User: Which surface of PqqD, the pyrroloquinoline quinone biosynthesis peptide chaperone from Actinomycetes, does this nanobody cover?
Target, PqqD: MDITDPTARPRLAPHVRMVFNAARGEHALLSPETVWVINATGAAIVELCDSQRTIAEIGAELRGRYDQVADGDVQRFVADLVTKHGMEVDHG
Starting nanobody: QVQLQESGGGLVQAGGSLRLSCAASGIILSEDFSAWYRQTPGKQRERIAIILDDGSTNYVDSVKGRFTISRDDAKNTMYLQMNSLIPEDTAVYYCNLLVLERGRLDEFWGRGTQVTVSS

Predicted starting complex, target first:
């Protein structure tokens, strides 16, 4: 709802990394305390979370590559992970 | 039926070494992520080492350089080699299997094995 806007620049939180399970075809984010399973769209979002791109820019790039990325999907994904301490944002 | 059984714990003097084993049945460890956790009284269980299906590993800072996680696929067994032990390593150590399937995370746990490091 409320903690990120389209101009925010997301990045994975410190000590969080994305990993891939090839045998299962699934991505996950690993932190010291927990594991979050993410789908292919989530993995694509994480790949673009370089603290340089805004949420709006990430969304535009994904819609250019994948027809099935809905408006607001990036913002919801980032907001959820910020709430769970899996991501951080810089506001511009 | 998935079962994880730890062994190899015990009492050891500071500076010593132990090797923990986690034998798995009912599931193939090499297809999923496997981890060692430890818990001291009054604290939350913490993951100290993980090995992925591709064999890559990660450790928390407090054990880097001293502990090594590994997996023997032929024996379907995961190991934790623990060197240069200190009293702060005293804990119950748990084997954990993390199965990622269709956006879900299923976890399986062993019963734990006690490691006690005396000064």
């Amino acid at each position: 709802m409320d903690i990120t806007d389209p101009t925010a620049r997301p990045r994975l939180a410190p000590h969080v990394r994305m990993v891939f399970n090839a045998a299962r075809g699934e991505h996950a984010l690993l932190s010291p305390e927990t594991v979050w399973v993410i789908n292919a769209t989530g993995a694509a979002i994480v790949e673009l979370c370089d603290s340089q791109r805004t949420i709006a820019e990430i969304g535009a790039e994904l819609r250019g590559r994948y027809d099935q990325v809905a408006d607001g999907d990036v913002q919801r994904f980032v907001a959820d992970l910020v709430t769970k301490h899996g991501m951080e944002v810089d506001h511009g | 039926q998935v079962q994880l059984q730890e062994s190899g714990g015990g009492l050891v003097q500071a500076g010593g070494s132990l090797r923990l084993s986690c034998a798995a049945s009912g599931i193939i460890l090499s297809e999923d992520f496997s981890a060692w956790y430890r818990q001291t009284p009054g604290k939350q269980r913490e993951r100290i080492a993980i090995i992925l299906d591709d064999g890559s590993t990660n450790y928390v800072d407090s054990v880097k350089g001293r502990f090594t996680i590994s997996r023997d696929d032929a024996k379907n067994t995961m190991y934790l080699q623990m060197n240069s032990l200190i009293p702060e390593d005293t804990a119950v150590y748990y084997c954990n299997l993390l199965v990622l399937e269709r956006g879900r995370l299923d976890e399986f746990w062993g019963r734990g094995t006690q490691v006690t490091v005396s000064s």

Model: It covers neighbouring strands, with contacts from R17 to N21, E26 to S31 and T34 to V37, plus the loops at A22–R24 and P32–E33. The surface is mixed: V19, A28, L30, V35 and V37 are greasy, R17 and R24 are positive, E26 is negative, and some backbone is open to hydrogen bonds.

On the binder, CDR1 supplies E31, D32 and F33 around N21, A23, R24 and V19. CDR2 sets I50 against L30, L52 against V19, N58 against R17, and D53 beside N21, where its side chain also hydrogen-bonds to the backbone of A22 and A23. In CDR3, L98 and L105 meet V35, L100 sits among E26, A28 and V37, and E101 pairs with R24. Framework R47 reaches the backbone of S31.

Structures and outcomes here are computed, not measured: each verdict is a structure prediction model's rating of the interface, with no laboratory test behind it.

User: Start with R102→K in CDR3. How does that candidate compare?

Model: It is predicted to be tolerated, with essentially no change, so the starting design remains the best design so far. R102 uses its backbone to hydrogen-bond with the target's E26, and K102 does the same. That probably explains the indifference: the side chain can change while the backbone contact stays, and the positive charge is kept too.

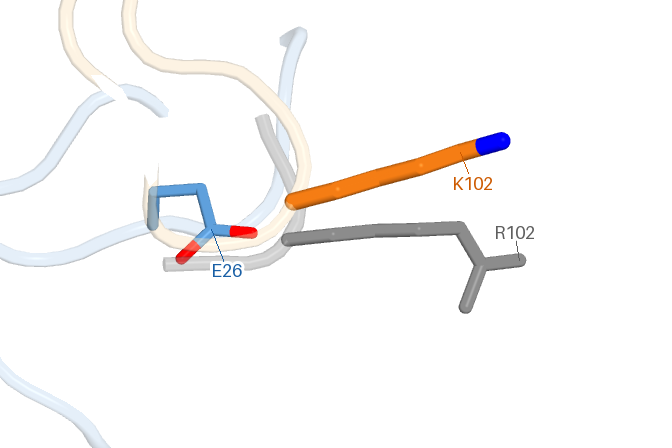
Close-up of R102→K, with the old side chain in gray, the new one in orange and the target's E26 in blue. Here and below, any dashes link polar atoms that lie close in one sampled model; only those that persist from model to model count as bonds in the text.

User: What about I50→F in CDR2?

Model: The modelled interaction gets much weaker, and the substitution is dropped. I50 rests against the target's L30, whereas the model finds no reliable placement for F50. Both side chains are greasy, so size is the likelier problem: the larger aromatic ring may not fit the space isoleucine fills.

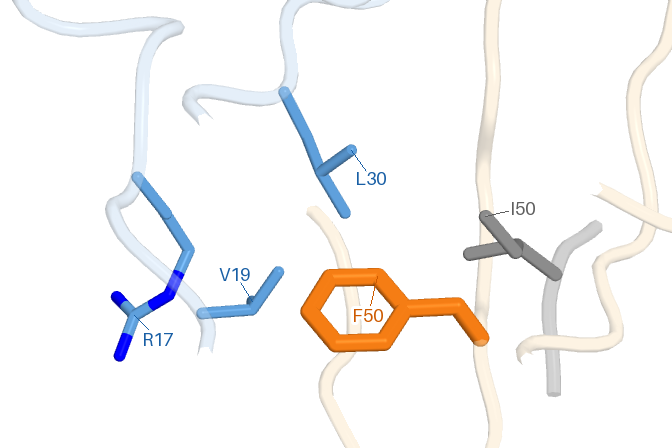
Close-up of I50→F beside the target's R17, V19 and L30.

User: And D32→M in CDR1?

Model: This one is predicted to be damaging, though less drastically than I50→F, and the best design so far stays as it is. D32 forms a salt bridge with the target's R24. Methionine has no charge to offer an arginine, which plausibly accounts for the loss; M32 has no dependable position in the model.

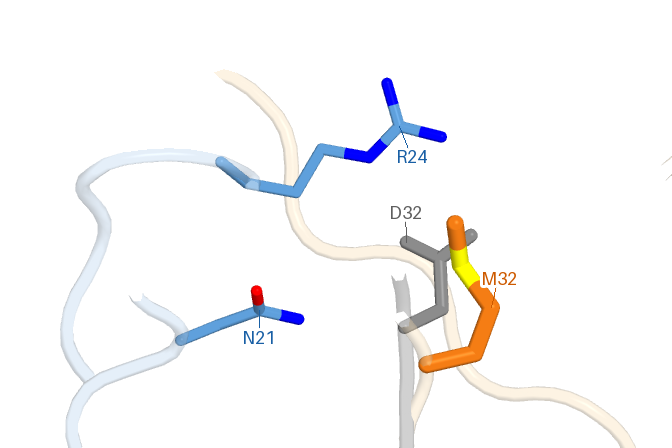
Close-up of D32→M beside the target's N21 and R24.

User: Now a pair, D32→E + L105→V, in CDR1 and CDR3.

Model: The modelled interaction gets stronger, and this candidate becomes the best design so far. E32 keeps the salt bridge with the target's R24, and V105 still sits against V35. Both substitutions preserve the chemistry: one acid for another, one greasy side chain for another. The contacts don't show where the gain comes from, and the pair can't be split to say which substitution matters.

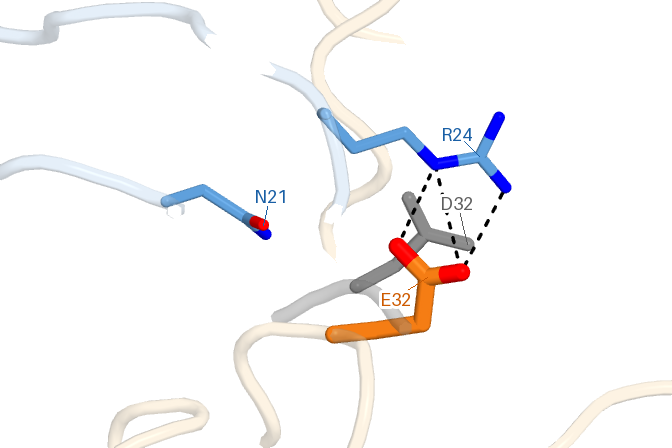
Close-up of D32→E beside the target's N21 and R24.

User: On that design, what does I50→G + E101→M do?

Model: It is predicted to be severely damaging, so neither substitution is kept. I50 loses its place against the target's L30, and E101 loses its salt bridge with R24; neither replacement is placed with confidence. Glycine has no side chain to cover L30, a likely part of the trouble. How much M101 contributes can't be read from this pair.

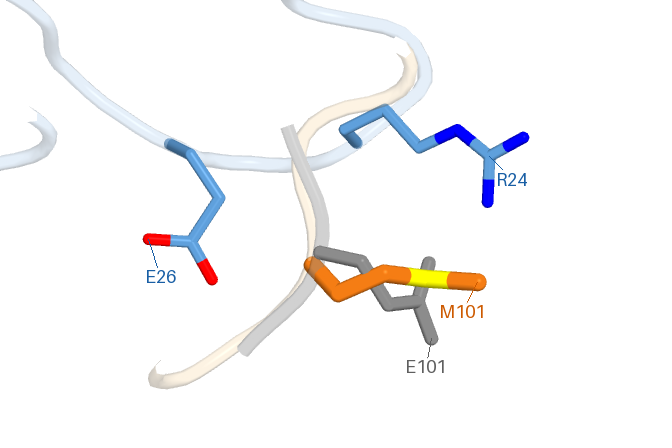
Close-up of E101→M, laid onto the earlier design's pose, beside the target's R24 and E26.

User: L52→M + L100→I swaps greasy residues for greasy residues in CDR2 and CDR3. What is the result?

Model: The modelled interaction gets weaker, and the best design so far is unchanged. L52 normally sits against the target's V19, and L100 among E26, A28 and V37. The model is unsure where M52 and I100 go. Since greasiness is retained, shape is the likelier issue, but the pair doesn't reveal which position suffers.

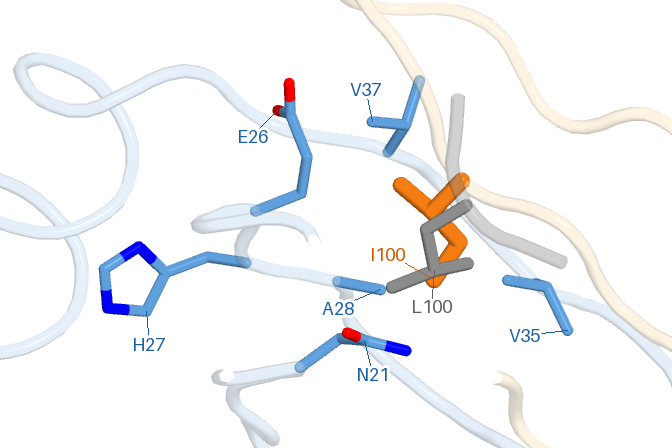
Close-up of L100→I beside the target's N21, E26, H27, A28, V35 and V37.

User: Next, D53→L + G103→F, in CDR2 and CDR3.

Model: Much weaker in the model, and not carried forward. In the best design so far, D53 lies against the target's N21 and its side chain hydrogen-bonds to the backbone of A22. Leucine can't make that hydrogen bond. G103 has only slight contact with E26 and V37, and F103 brings a bulky ring there. Either change could hurt; neither new residue has a trustworthy position.

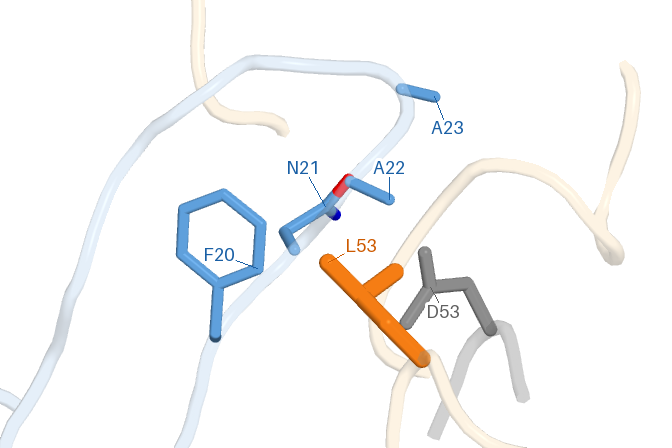
Close-up of D53→L, laid onto the earlier design's pose, beside the target's F20, N21, A22 and A23.

User: E101→R reverses a charge in CDR3. What does the model say?

Model: It is predicted to be advantageous, and this candidate becomes the best design so far. The contacts don't readily explain it. E101's salt bridge with the target's R24 disappears, and R101 sits near that arginine with the same charge, which should normally be unfavourable. One gain appears elsewhere: L100 now also touches N21. Whatever the cause, the salt bridge from position 101 seems dispensable, while E32 still pairs with R24.

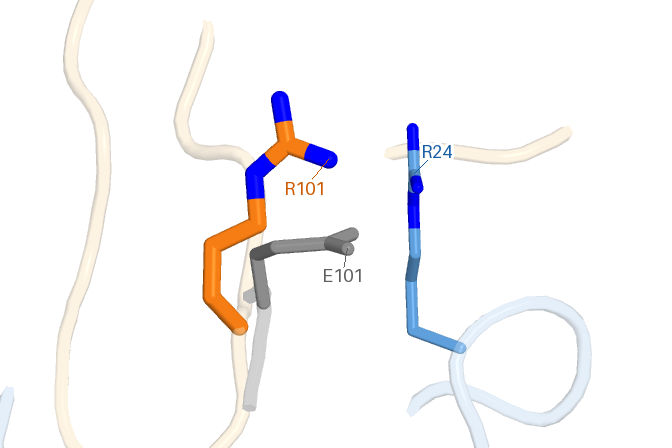
Close-up of E101→R beside the target's R24.

User: On the new best, what about I27→L + L100→D, in CDR1 and CDR3?

Model: The modelled interaction gets much weaker, so both are dropped. I27 only grazes the target's R24, but L100 is central, touching N21, E26, A28 and V37. D100 would put a negative charge beside greasy A28 and V37 and close to the negative E26, a likely source of harm. The two substitutions were still made together, and neither is placed reliably.

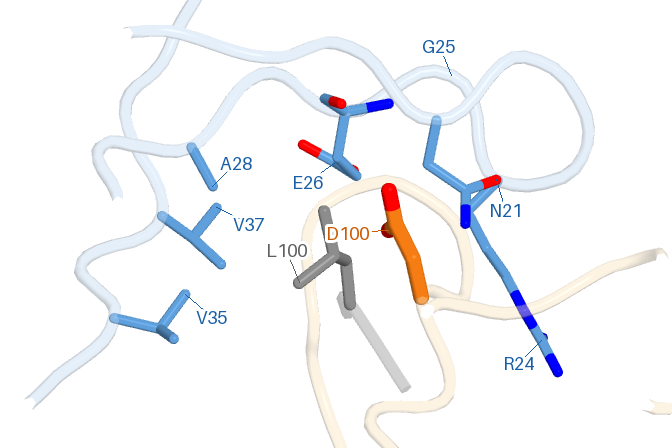
Close-up of L100→D, laid onto the earlier design's pose, beside the target's N21, R24, G25, E26, A28, V35 and V37.

User: And L52→I + S56→T, both in CDR2?

Model: Predicted to be tolerated: the rating is about level, and the best design so far stays in place. I52 still covers the target's V19, and T56, like S56, makes only slight contact with R17. Nearby, T57 gains a backbone hydrogen bond to R17 while L100 loses its contact with A28. Isoleucine is as greasy as leucine and similar in size, which probably lets it fill the same role.

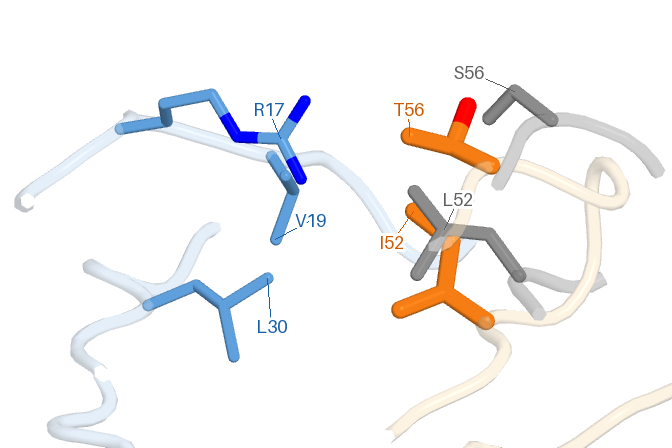
Close-up of L52→I + S56→T beside the target's R17, V19 and L30.

User: What if that same leucine is cut back, L52→A?

Model: That is predicted to be severely damaging, and it is rejected. L52 covers the target's V19; A52 keeps no lasting contact with the target. As a single substitution, it ties the loss to this position. Alanine is probably just too small to reach V19.

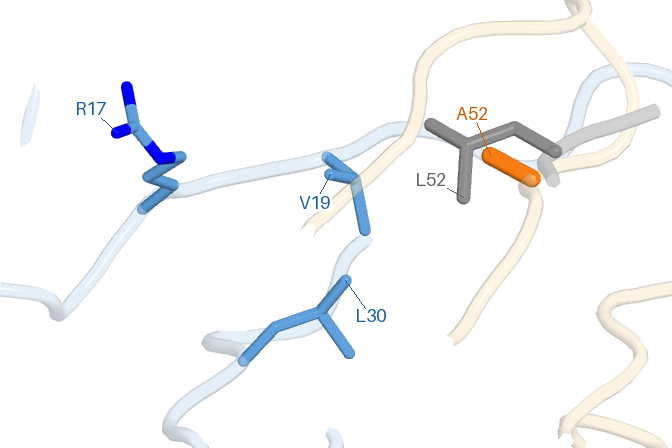
Close-up of L52→A beside the target's R17, V19 and L30.

User: L98→G, in CDR3?

Model: The modelled interaction gets much weaker, and L98 stays. That is more than its contacts suggest, because in the best design so far L98 makes only light contact with the target's V35. Glycine removes the whole side chain and can make a loop more flexible, so L98 may matter partly by supporting CDR3. That is an inference, as G98 has no clear placement.

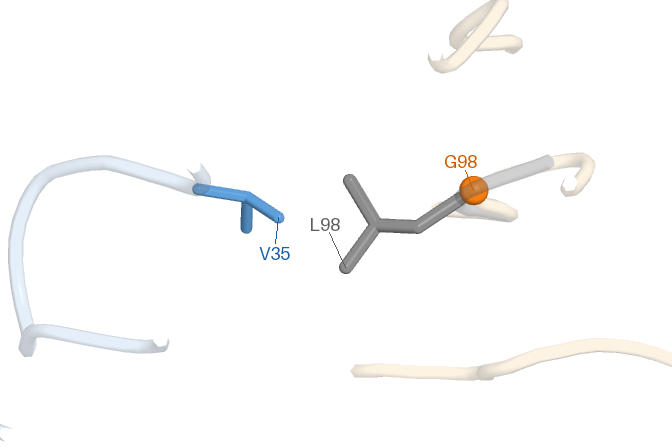
Close-up of L98→G, laid onto the earlier design's pose, beside the target's V35.

User: F33→H + D53→F, in CDR1 and CDR2?

Model: Another candidate predicted to be severely damaging, so the best design so far stands. F33 sits against the target's V19 and N21, while D53 touches N21 and hydrogen-bonds to A22's backbone. Histidine is more polar than phenylalanine, and F53 lacks the acid's hydrogen-bonding group. Both losses are plausible causes, but they can't be separated.

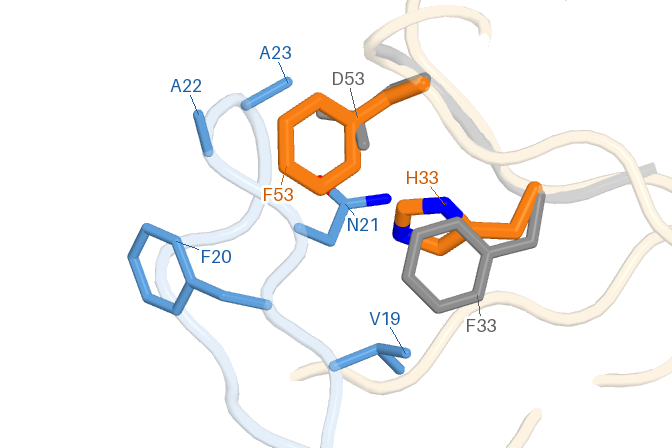
Close-up of F33→H + D53→F, laid onto the earlier design's pose, beside the target's V19, F20, N21, A22 and A23.

User: F33→V + L52→V puts valine in CDR1 and CDR2. How does it fare?

Model: Much weaker in the model, and neither is adopted. F33 and L52 both cover the target's V19, with F33 also touching N21. Valine is greasy but smaller than either, so the likely problem is too little bulk over V19. The model has no settled position for either valine, and the blame can't be divided.

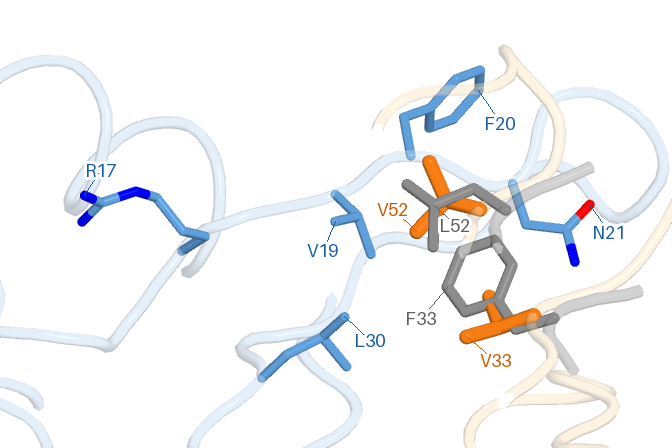
Close-up of F33→V + L52→V beside the target's R17, V19, F20, N21 and L30.

User: N58→E + R102→K, in CDR2 and CDR3?

Model: The modelled interaction gets stronger, and the candidate becomes the best design so far. N58 merely brushes the target's R17; E58 lies against it and forms a salt bridge, a natural match of opposite charges. K102 keeps the same slight contact with E26 that R102 had. R102→K made no difference alone in the starting design, so E58 is the likelier contributor, though it wasn't tried alone.

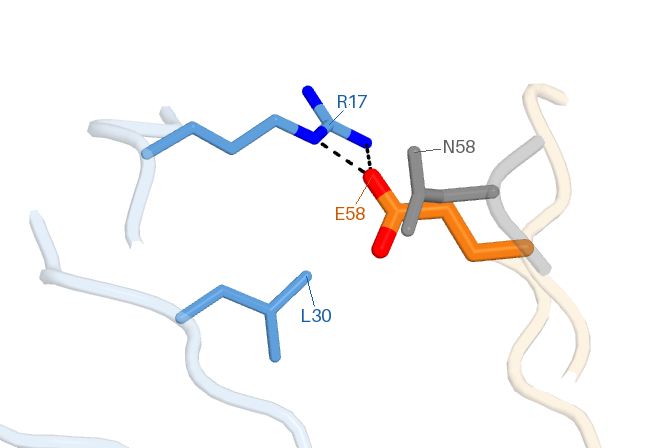
Close-up of N58→E beside the target's R17 and L30.

User: On this design, E32→Y + D53→E, in CDR1 and CDR2?

Model: Predicted to be severely damaging, and discarded. E32 holds a salt bridge with the target's R24, which an uncharged tyrosine can't replace. D53 touches N21 and hydrogen-bonds to A22's backbone; E53 keeps the charge but is longer, which may spoil the fit. Both new side chains are poorly placed, and their effects are entangled.

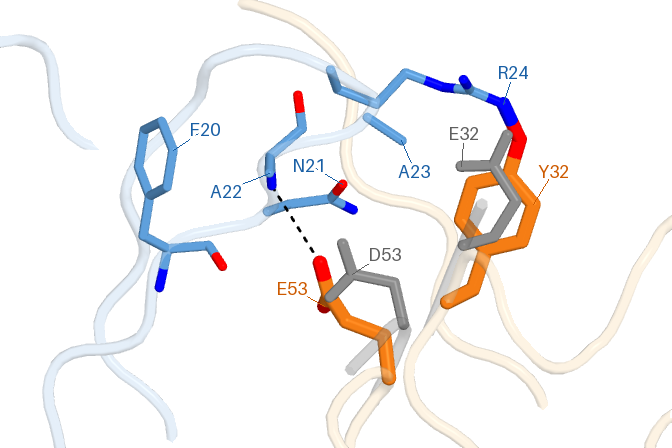
Close-up of E32→Y + D53→E beside the target's F20, N21, A22, A23 and R24.

User: E58→D + L100→P, in CDR2 and CDR3?

Model: The modelled interaction gets much weaker, so E58 and L100 remain. D58 keeps the salt bridge with the target's R17 but, being shorter, no longer lies against it. P100 still touches N21 but loses E26, A28 and V37. K102 gains a backbone hydrogen bond to E26, which doesn't rescue the candidate. The lost greasy contacts at position 100 are a plausible cause, though not an isolated one.

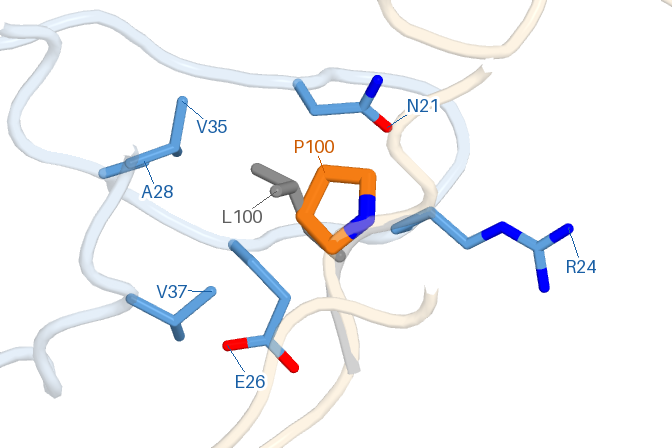
Close-up of L100→P beside the target's N21, R24, E26, A28, V35 and V37.

User: And D53→S + V105→R, in CDR2 and CDR3?

Model: Predicted to be severely damaging; the best design so far keeps D53 and V105. Serine is shorter than aspartate and uncharged, so it may not replace D53's contacts with the target's N21 and A22. R105 brings a charge to the spot where V105 sits against greasy V35. Either could be responsible, and neither has a clear position.

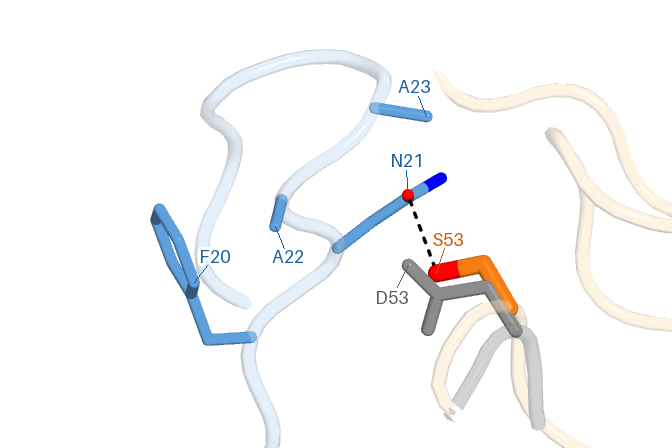
Close-up of D53→S beside the target's F20, N21, A22 and A23.

User: Which design ends up best overall, and what does this target want from a binder?

Model: The best is the candidate that brought in N58→E + R102→K, which also carries D32→E, L105→V and E101→R. It is rated far better than the start, though the model is only moderately confident in its interface.
Best design: QVQLQESGGGLVQAGGSLRLSCAASGIILSEEFSAWYRQTPGKQRERIAIILDDGSTEYVDSVKGRFTISRDDAKNTMYLQMNSLIPEDTAVYYCNLLVLRKGRVDEFWGRGTQVTVSS

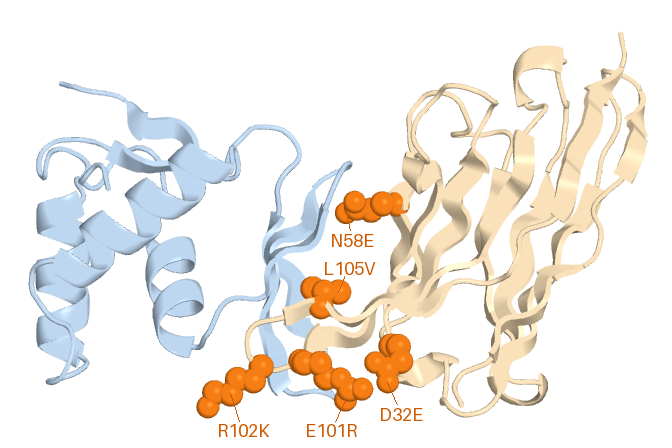
The whole final complex, with the target in pale blue, the binder in pale orange and the side chains that differ from the start as orange spheres.

The predictions favor an acid at 32 to pair with the target's R24: D and E both serve, while M is worse alone and Y fails in a pair. At 58, glutamate looks best placed to meet R17, though its gain and the failure with aspartate both came in pairs.

Over V19, position 52 wants a full-sized greasy side chain. Leucine works, isoleucine is tolerated alongside S56→T, and alanine alone is severely damaging. Phenylalanine at 33 seems to help there, since histidine and valine appear only in losing pairs.

Isoleucine at 50 suits L30 better than phenylalanine does, and L98 should not be cut to glycine. Keeping leucine at 100 and aspartate at 53 is the safer choice: every replacement tried there lost, but always with a partner. At 105, keep a greasy residue against V35; arginine appears only in a losing pair.

Position 101 is a caution against reading contacts too literally, because arginine is favored there despite facing R24. Position 102 accepts arginine or lysine. E31 and R47 also make contacts, but neither was varied, so their importance remains open.

Above all, avoid shrinking the greasy contacts, placing charge among them, or removing the acid that meets R24.